The target was a bacterial YdhG-like domain-containing protein. The site was a patch of strands and loops, with aromatic side chains bordered by lysines and arginines.

Target sequence: MEKEKTVEAYLTKNENWRNELEKLRAILLRTELTEAIKWGIPTYMAHGKKILAMGAFKHHVALWFHNGVFLKDEKNVLINANEEKTRGLRQWRFASADEIDADLVYRYVLEAIQNQKEGKEIKPESKKISMPVELKEALDTDKELKSEFFALSPGKQKEYAEFIGSAKQESTRNTRLEKCKPIILTSKGLHEKYRK

Starting sequence of the 87-residue helical minibinder: MTNREELVEVARELLEELDEVEIDPDLPEEIIWIIMQISFDLEGFLESGILQLYALKTEEDVKMAEQPMTEKQKKLLREAIKLKAKE

Computed backbone of the complex, before any changes:
């Protein structure tokens, strides 16, 4: 069965969120973004790239910023619901039209477009996580440490690996490793102490 | 055809096919995050030459991503994973 996929059809299918979706759409259409349906949801593109998408769910509507990690997000509205599965993807949730600050959304969208124009991207790791020998050996011989380390997000694992491995001398790498062990055993990243 | 060239062809086709995967309100949101991340990784690969498939750490992750996919889409995903592993 063929059916034309349009944002208007999407709004009709999601009538209970129509006010919120229309408010967001009006903001997005003020920009240079082009509009299409991708993944069955309204998706907005510029310069050959997906910039963001919007969709309705049971309890909210959401914007997904595909490279949201580069947004300054001074109002702390963006979430990463799964750091282990995503790198740059960020979500902004709205439970009602009253939660949609049109000027703020517009500024975030303009920033996202500008970030793409400037070529901001998460650089692929040119190598897998470079595990220092000292860290690898410690993980191989301490089951509890191994369990807690690999329970950390890949980003936090990398932070430890780089902190330990960037030292040129073996003695320094071992000293750094010993400092990291108690922090890892509390299921924290190297820089987690700056959060609450 | 080289493994690299085959990966590029599979990645391009998969990226186009992922646009057709339907996300509906009943799909668990974490599956949506996985599919979007795969699409983002494929776009990055086609521009940078390095594919990471960041959201796909385990077989369970792959099965979650496949949940809303057609058999063609599943086949392309598995082939991309296989070709990536050969690099």
């Amino acid at each position: 069965m063929e059916k034309e996929k349009t944002v208007e059809a999407y709004l009709t299918k999601n009538e209970n969120w129509r006010n919120e979706l229309e408010k967001l759409r009006a903001i997005l259409l003020r920009t240079e973004l082009t509009e299409a349906i991708k993944w069955g949801i309204p998706t907005y593109m510029a310069h050959g790239k997906k910039i963001l998408a919007m969709g309705a769910f049971k309890h909210h509507v959401a914007l997904w910023f595909h490279n949201g990690v580069f947004l300054k997000d001074e109002k702390n509205v963006l979430i990463n619901a799964n750091e282990e599965k995503t790198r740059g993807l960020r979500q902004w949730r709205f439970a009602s039209a009253d939660e949609i600050d049109a000027d703020l959304v517009y500024r975030y969208v303009l920033e996202a477009i500008q970030n793409q124009k400037e070529g901001k991207e998460i650089k692929p790791e040119s190598k897998k996580i470079s595990m220092p020998v000292e860290l690898k050996e410690a993980l191989d011989t301490d089951k509890e440490l191994k369990s807690e380390f690999f329970a950390l997000s890949p980003g936090k694992q990398k932070e430890y690996a780089e902190f330990i491995g960037s030292a040129k001398q073996e003695s320094t790498r071992n000293t750094r490793l010993e400092k990291c062990k108690p922090i890892i055993l509390t299921s924290k990243g190297l820089h987690e102490k700056y959060r609450k | 055809m080289t493994n690299r060239e085959e990966l590029v062809e599979v990645a391009r086709e998969l990226l186009e096919e992922l646009d057709e995967v339907e996300i509906d309100p009943d799909l668990p949101e974490e599956i949506i995050w996985i599919i979007m991340q795969i699409s983002f990784d494929l776009e990055g690969f086609l521009e940078s030459g390095i594919l990471q498939l960041y959201a796909l750490k385990t077989e369970e992750d792959v099965k979650m991503a496949e949940q809303p996919m057609t058999e063609k889409q599943k086949k392309l995903l598995r082939e991309a994973i296989k070709l990536k592993a050969k690099e």

All structures and binding effects here were computed, and none was tested experimentally. Each variant was compared with the parent sequence, meaning the best design up to that point.

## Ile35 to Met

Changing Ile35 to Met reduced predicted binding. This position in binder helix 2 went from grazing the target's Trp39 to packing against it, while binder Glu22 lost its salt bridge to target Lys5. The added contact apparently did not repay the cost of accommodating methionine.

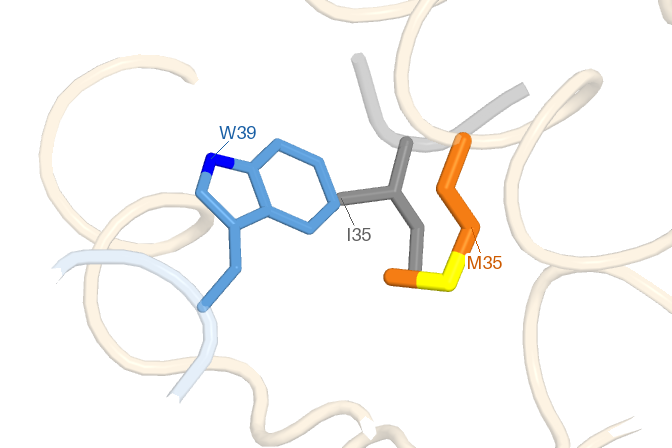
Ile35 to Met beside target Trp39, with the old side chain gray, the new one orange and the target blue. The close-ups each come from a single predicted structure, whose polar contacts are dashed; a bond that most other predictions lack is treated as absent in the text.

## Glu29 to Asn

With Glu29 changed to Asn, the binder was predicted to bind about as well as before. In helix 2, glutamate had hydrogen-bonded to target Gln91 and paired with Arg93, which the shorter, neutral asparagine hardly reached. Binder Trp33 gained packing against target Trp64, possibly compensating.

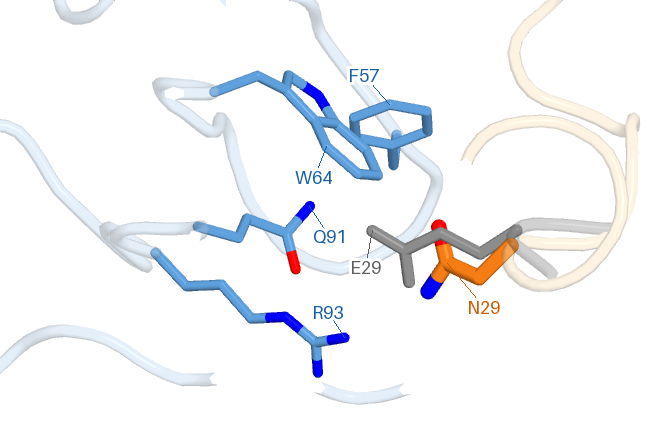
Glu29 to Asn near target Phe57, Trp64, Gln91 and Arg93, with the old binder overlaid on the new pose.

## Leu18 to Met, Asp24 to Leu

Leu18 to Met with Asp24 to Leu appeared to impair modeled binding severely. Leu18 in helix 1 had made a backbone hydrogen bond to target Trp39, and loop residue Asp24 had brushed target Phe57. The variant could not be placed reliably, so contacts offered no explanation.

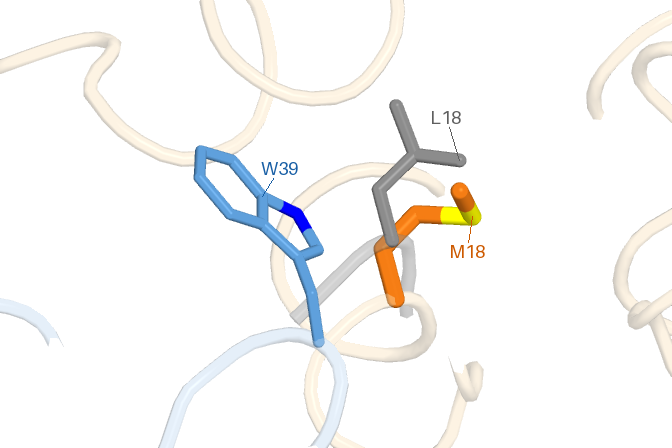
Leu18 to Met beside target Trp39, with the variant overlaid on the parent's pose.

## Glu29 to Ile, Tyr54 to Val

With Glu29 to Ile and Tyr54 to Val, predicted affinity sank far below that of the parent sequence. No dependable pose emerged. Isoleucine could not supply glutamate's polar bonds, and valine was probably too small to replace a loop tyrosine that had rested against target Lys85, Thr86 and Arg87. Neither change was tested alone.

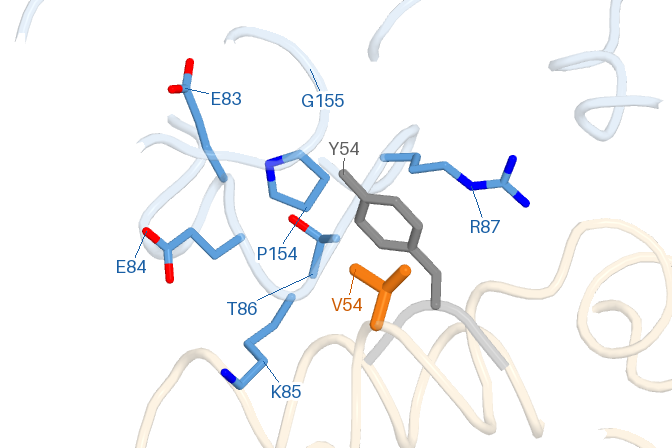
Tyr54 to Val near target Lys85, Thr86 and Arg87, overlaid on the parent's pose.

## Ile35 to Lys, Lys57 to Arg

Introducing Ile35 to Lys and Lys57 to Arg gave much looser predicted binding. Lys35 packed against target Trp39, while Arg57 lost the binder loop's hydrogen bond to the backbone of target Glu84. Binder Met36 also left target Leu89, and binder Glu22 switched from target Lys5 to Lys13. A charge beside the aromatic patch may have been costly, though its effect was not isolated.

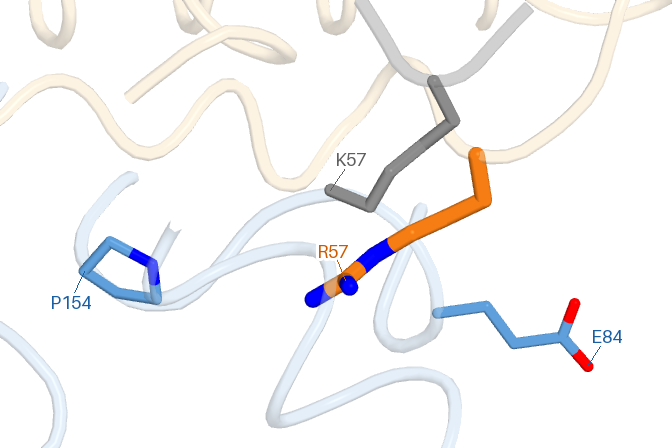
Lys57 to Arg with target Glu84 and Pro154.

## Asp19 to Trp

What Asp19 to Trp did to predicted binding was reduce it sharply. This helix 1 residue kept its backbone hydrogen bond to target Trp39 and lay against target Lys38 and Lys50, but its salt bridges to those lysines vanished. That suggested negative charge mattered more here than extra surface.

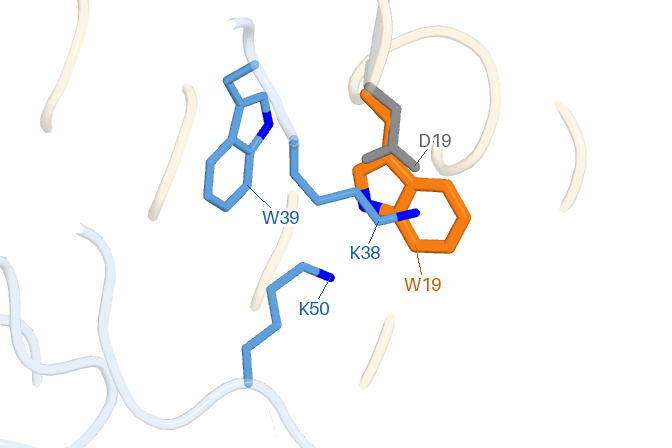
Asp19 to Trp among target Lys38, Trp39 and Lys50, with the old binder overlaid on the new pose.

## Asp41 to Gln

With Asp41 changed to Gln, expected binding stayed about the same. Neither side chain at this helix 2 position engaged the target consistently, which plausibly explained the tolerance. Elsewhere, binder Ser39 gained a hydrogen bond to target Lys50, and binder Glu20 lost its salt bridge to target Lys5.

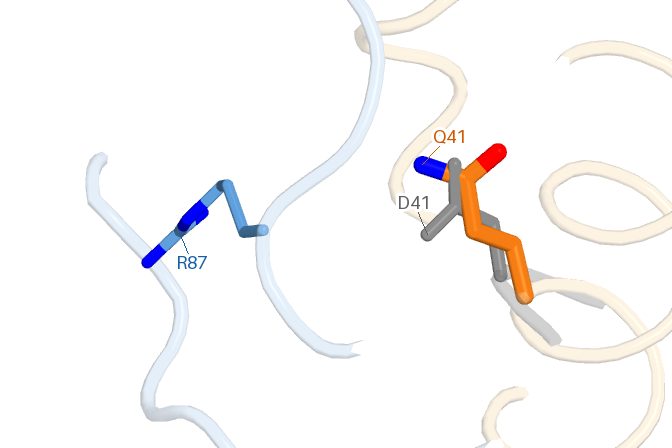
Asp41 to Gln with target Arg87.

## Ile32 to Leu, Lys57 to Tyr

Ile32 to Leu with Lys57 to Tyr appeared to weaken computed binding greatly. In helix 2, Ile32 had contacted target Phe57 and Trp64, whereas leucine kept only Phe57. Tyr57 gave up the bond to target Glu84. The binder shifted, and its Asp19 lost hold of target Lys38 and Trp39, a loss that new packing elsewhere seemingly could not offset.

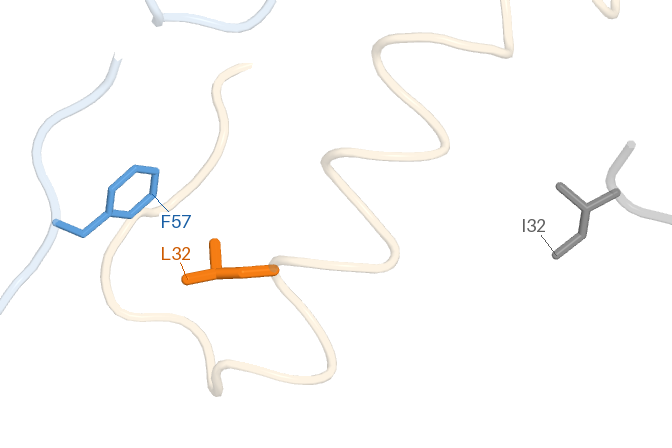
Ile32 to Leu beside target Phe57, with the old binder overlaid on the new pose.

## Met36 to Ile

The predicted affinity of the Met36 to Ile variant fell below that of the parent sequence. From helix 2, methionine had spanned target Trp39, Trp64 and Leu89. The shorter, branched isoleucine missed Trp39, and binder Leu18 lost its backbone bond to that residue too. Methionine's reach and flexibility probably suited this spot.

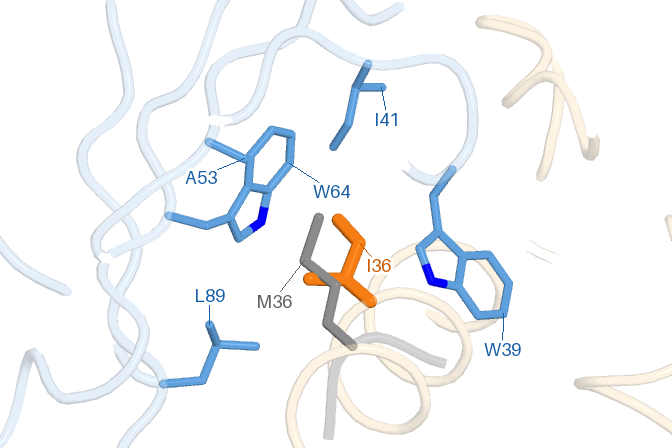
Met36 to Ile among target Trp39, Ile41, Ala53, Trp64 and Leu89.

## Ile32 to Ala

Introducing Ile32 to Ala gave tighter predicted binding. Alanine only skimmed target Phe57 and Trp64, but its neighbors gained: binder Glu29 packed against Phe57 and hydrogen-bonded to target His60, and binder Trp33 reached Trp64. Removing bulk may have let helix 2 settle better. This variant became the parent sequence.

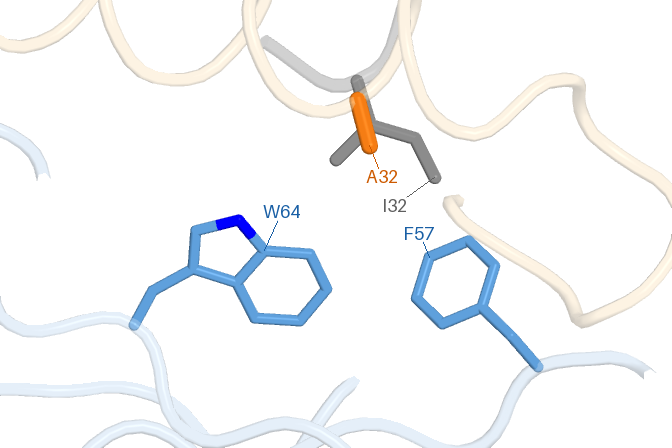
Ile32 to Ala facing target Phe57 and Trp64.

## Lys57 to Asn

Lys57 to Asn did essentially nothing to predicted binding. The hydrogen bond to the backbone of target Glu84 gave way to a faint contact. That bond therefore seemed dispensable, and its loss alone was unlikely to explain the earlier variants carrying Arg57 or Tyr57.

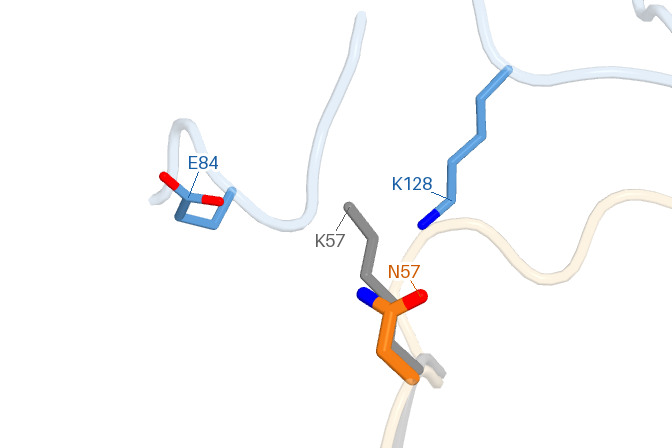
Lys57 to Asn with target Glu84 and Lys128.

## Glu22 to Arg, Gln52 to Glu

With the loop changes Glu22 to Arg and Gln52 to Glu in place, modeled binding was about level. Arg22 lost the salt bridge to target Lys5 and sat near the similarly charged Lys13. Glu52 turned a hydrogen bond with target Arg87 into a salt bridge and kept its contacts with target Pro124 and Glu125. The effects may have canceled, and neither change was kept.

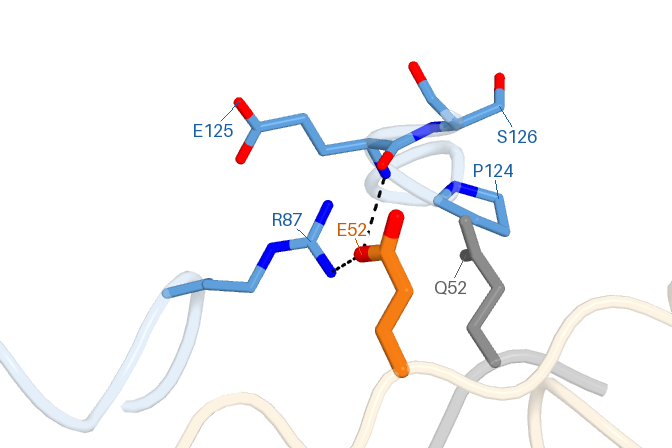
Gln52 to Glu near target Arg87, Pro124, Glu125 and Ser126.

## Asp19 to Glu, Gly44 to Leu

Asp19 to Glu with Gly44 to Leu appeared to improve predicted binding. Glu19 preserved the salt bridges to target Lys38 and Lys50 and the backbone bond to Trp39. Leu44 gave helix 2 a nonpolar contact with target Pro124, where glycine had made no lasting contact, and binder Ser39 gained a hydrogen bond to target Trp39. Either change could have been responsible, and both joined the parent sequence.

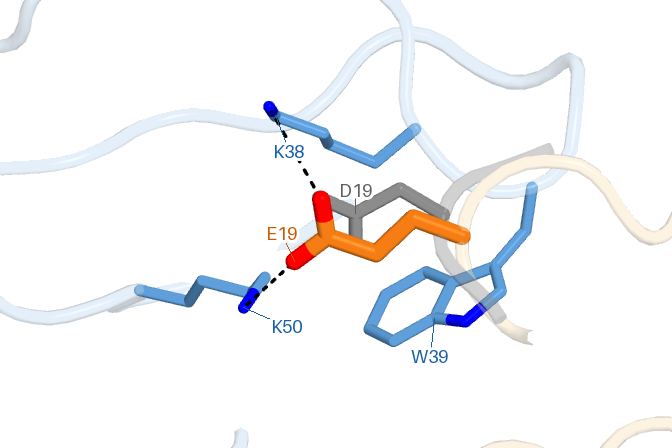
Asp19 to Glu among target Lys38, Trp39 and Lys50.

## Glu29 to Val, Phe40 to Met

With Glu29 to Val and Phe40 to Met, computed affinity dropped below that of the parent sequence. Valine lost the packing against target Phe57 and the polar bonds to His60, Gln91 and Arg93. Binder Phe40 in helix 2 had covered target Trp39, His66 and Leu89, while methionine retained only His66. Either loss could have mattered, although Asn29 had been tolerated in the starting design.

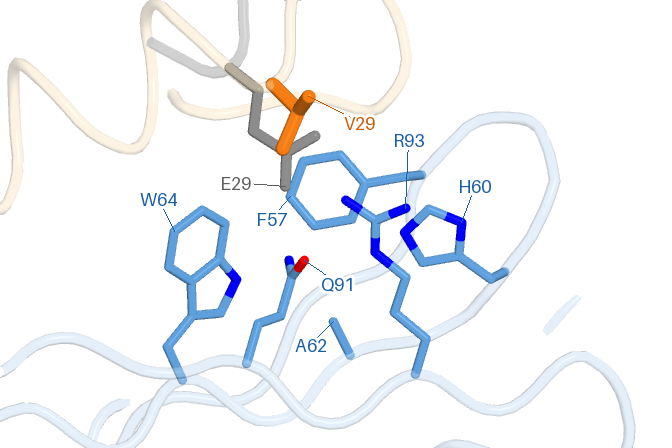
Glu29 to Val near target Phe57, His60, Trp64, Gln91 and Arg93.

## Leu18 to Val

Introducing Leu18 to Val led to tighter predicted binding, and the change was carried forward. Both residues made only glancing contact with target Trp39, so the contacts did not explain the gain.

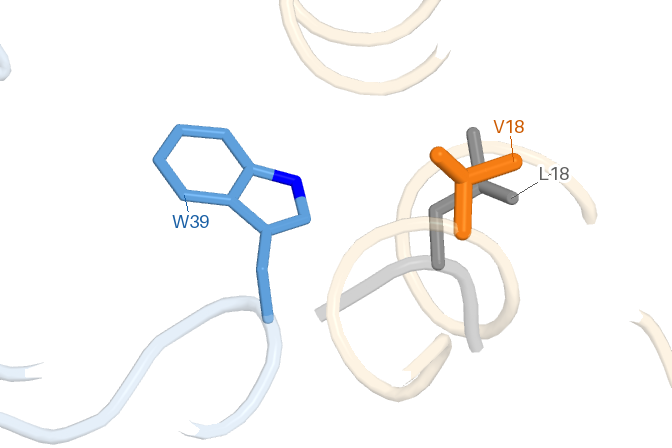
Leu18 to Val beside target Trp39.

## The resulting design

The best design combined Leu18 to Val, Asp19 to Glu, Ile32 to Ala and Gly44 to Leu. It was predicted to bind far better than the start, with a confidently modeled interface.

Final sequence: MTNREELVEVARELLEEVEEVEIDPDLPEEIAWIIMQISFDLELFLESGILQLYALKTEEDVKMAEQPMTEKQKKLLREAIKLKAKE

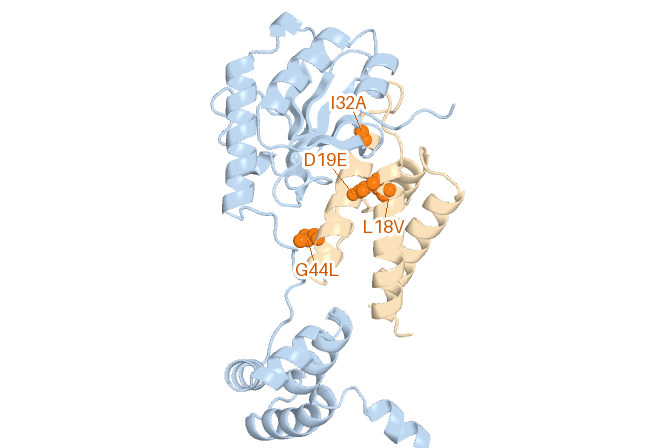
The final complex, with the target pale blue, the binder pale orange and the changed side chains as orange spheres.

The predictions favored an acidic binder residue at 19 facing target Lys38 and Lys50, with backbone bonds from binder positions 19 and 23 to target Trp39. Along helix 2, they favored a small residue at 32, a long, flexible methionine at 36 and possibly an aromatic ring at 40. Valine was preferred at 18, while leucine at 44 was supported only together with Glu19. Binder Trp33 and Tyr54 packed broadly around target Thr86, though neither was varied alone.

The clearest things to avoid were tryptophan in place of the acid at 19 and isoleucine at 36, along with methionine at 35. Branched nonpolar residues at 29 fared poorly, but only in paired changes, so a polar side chain there remained the cautious choice.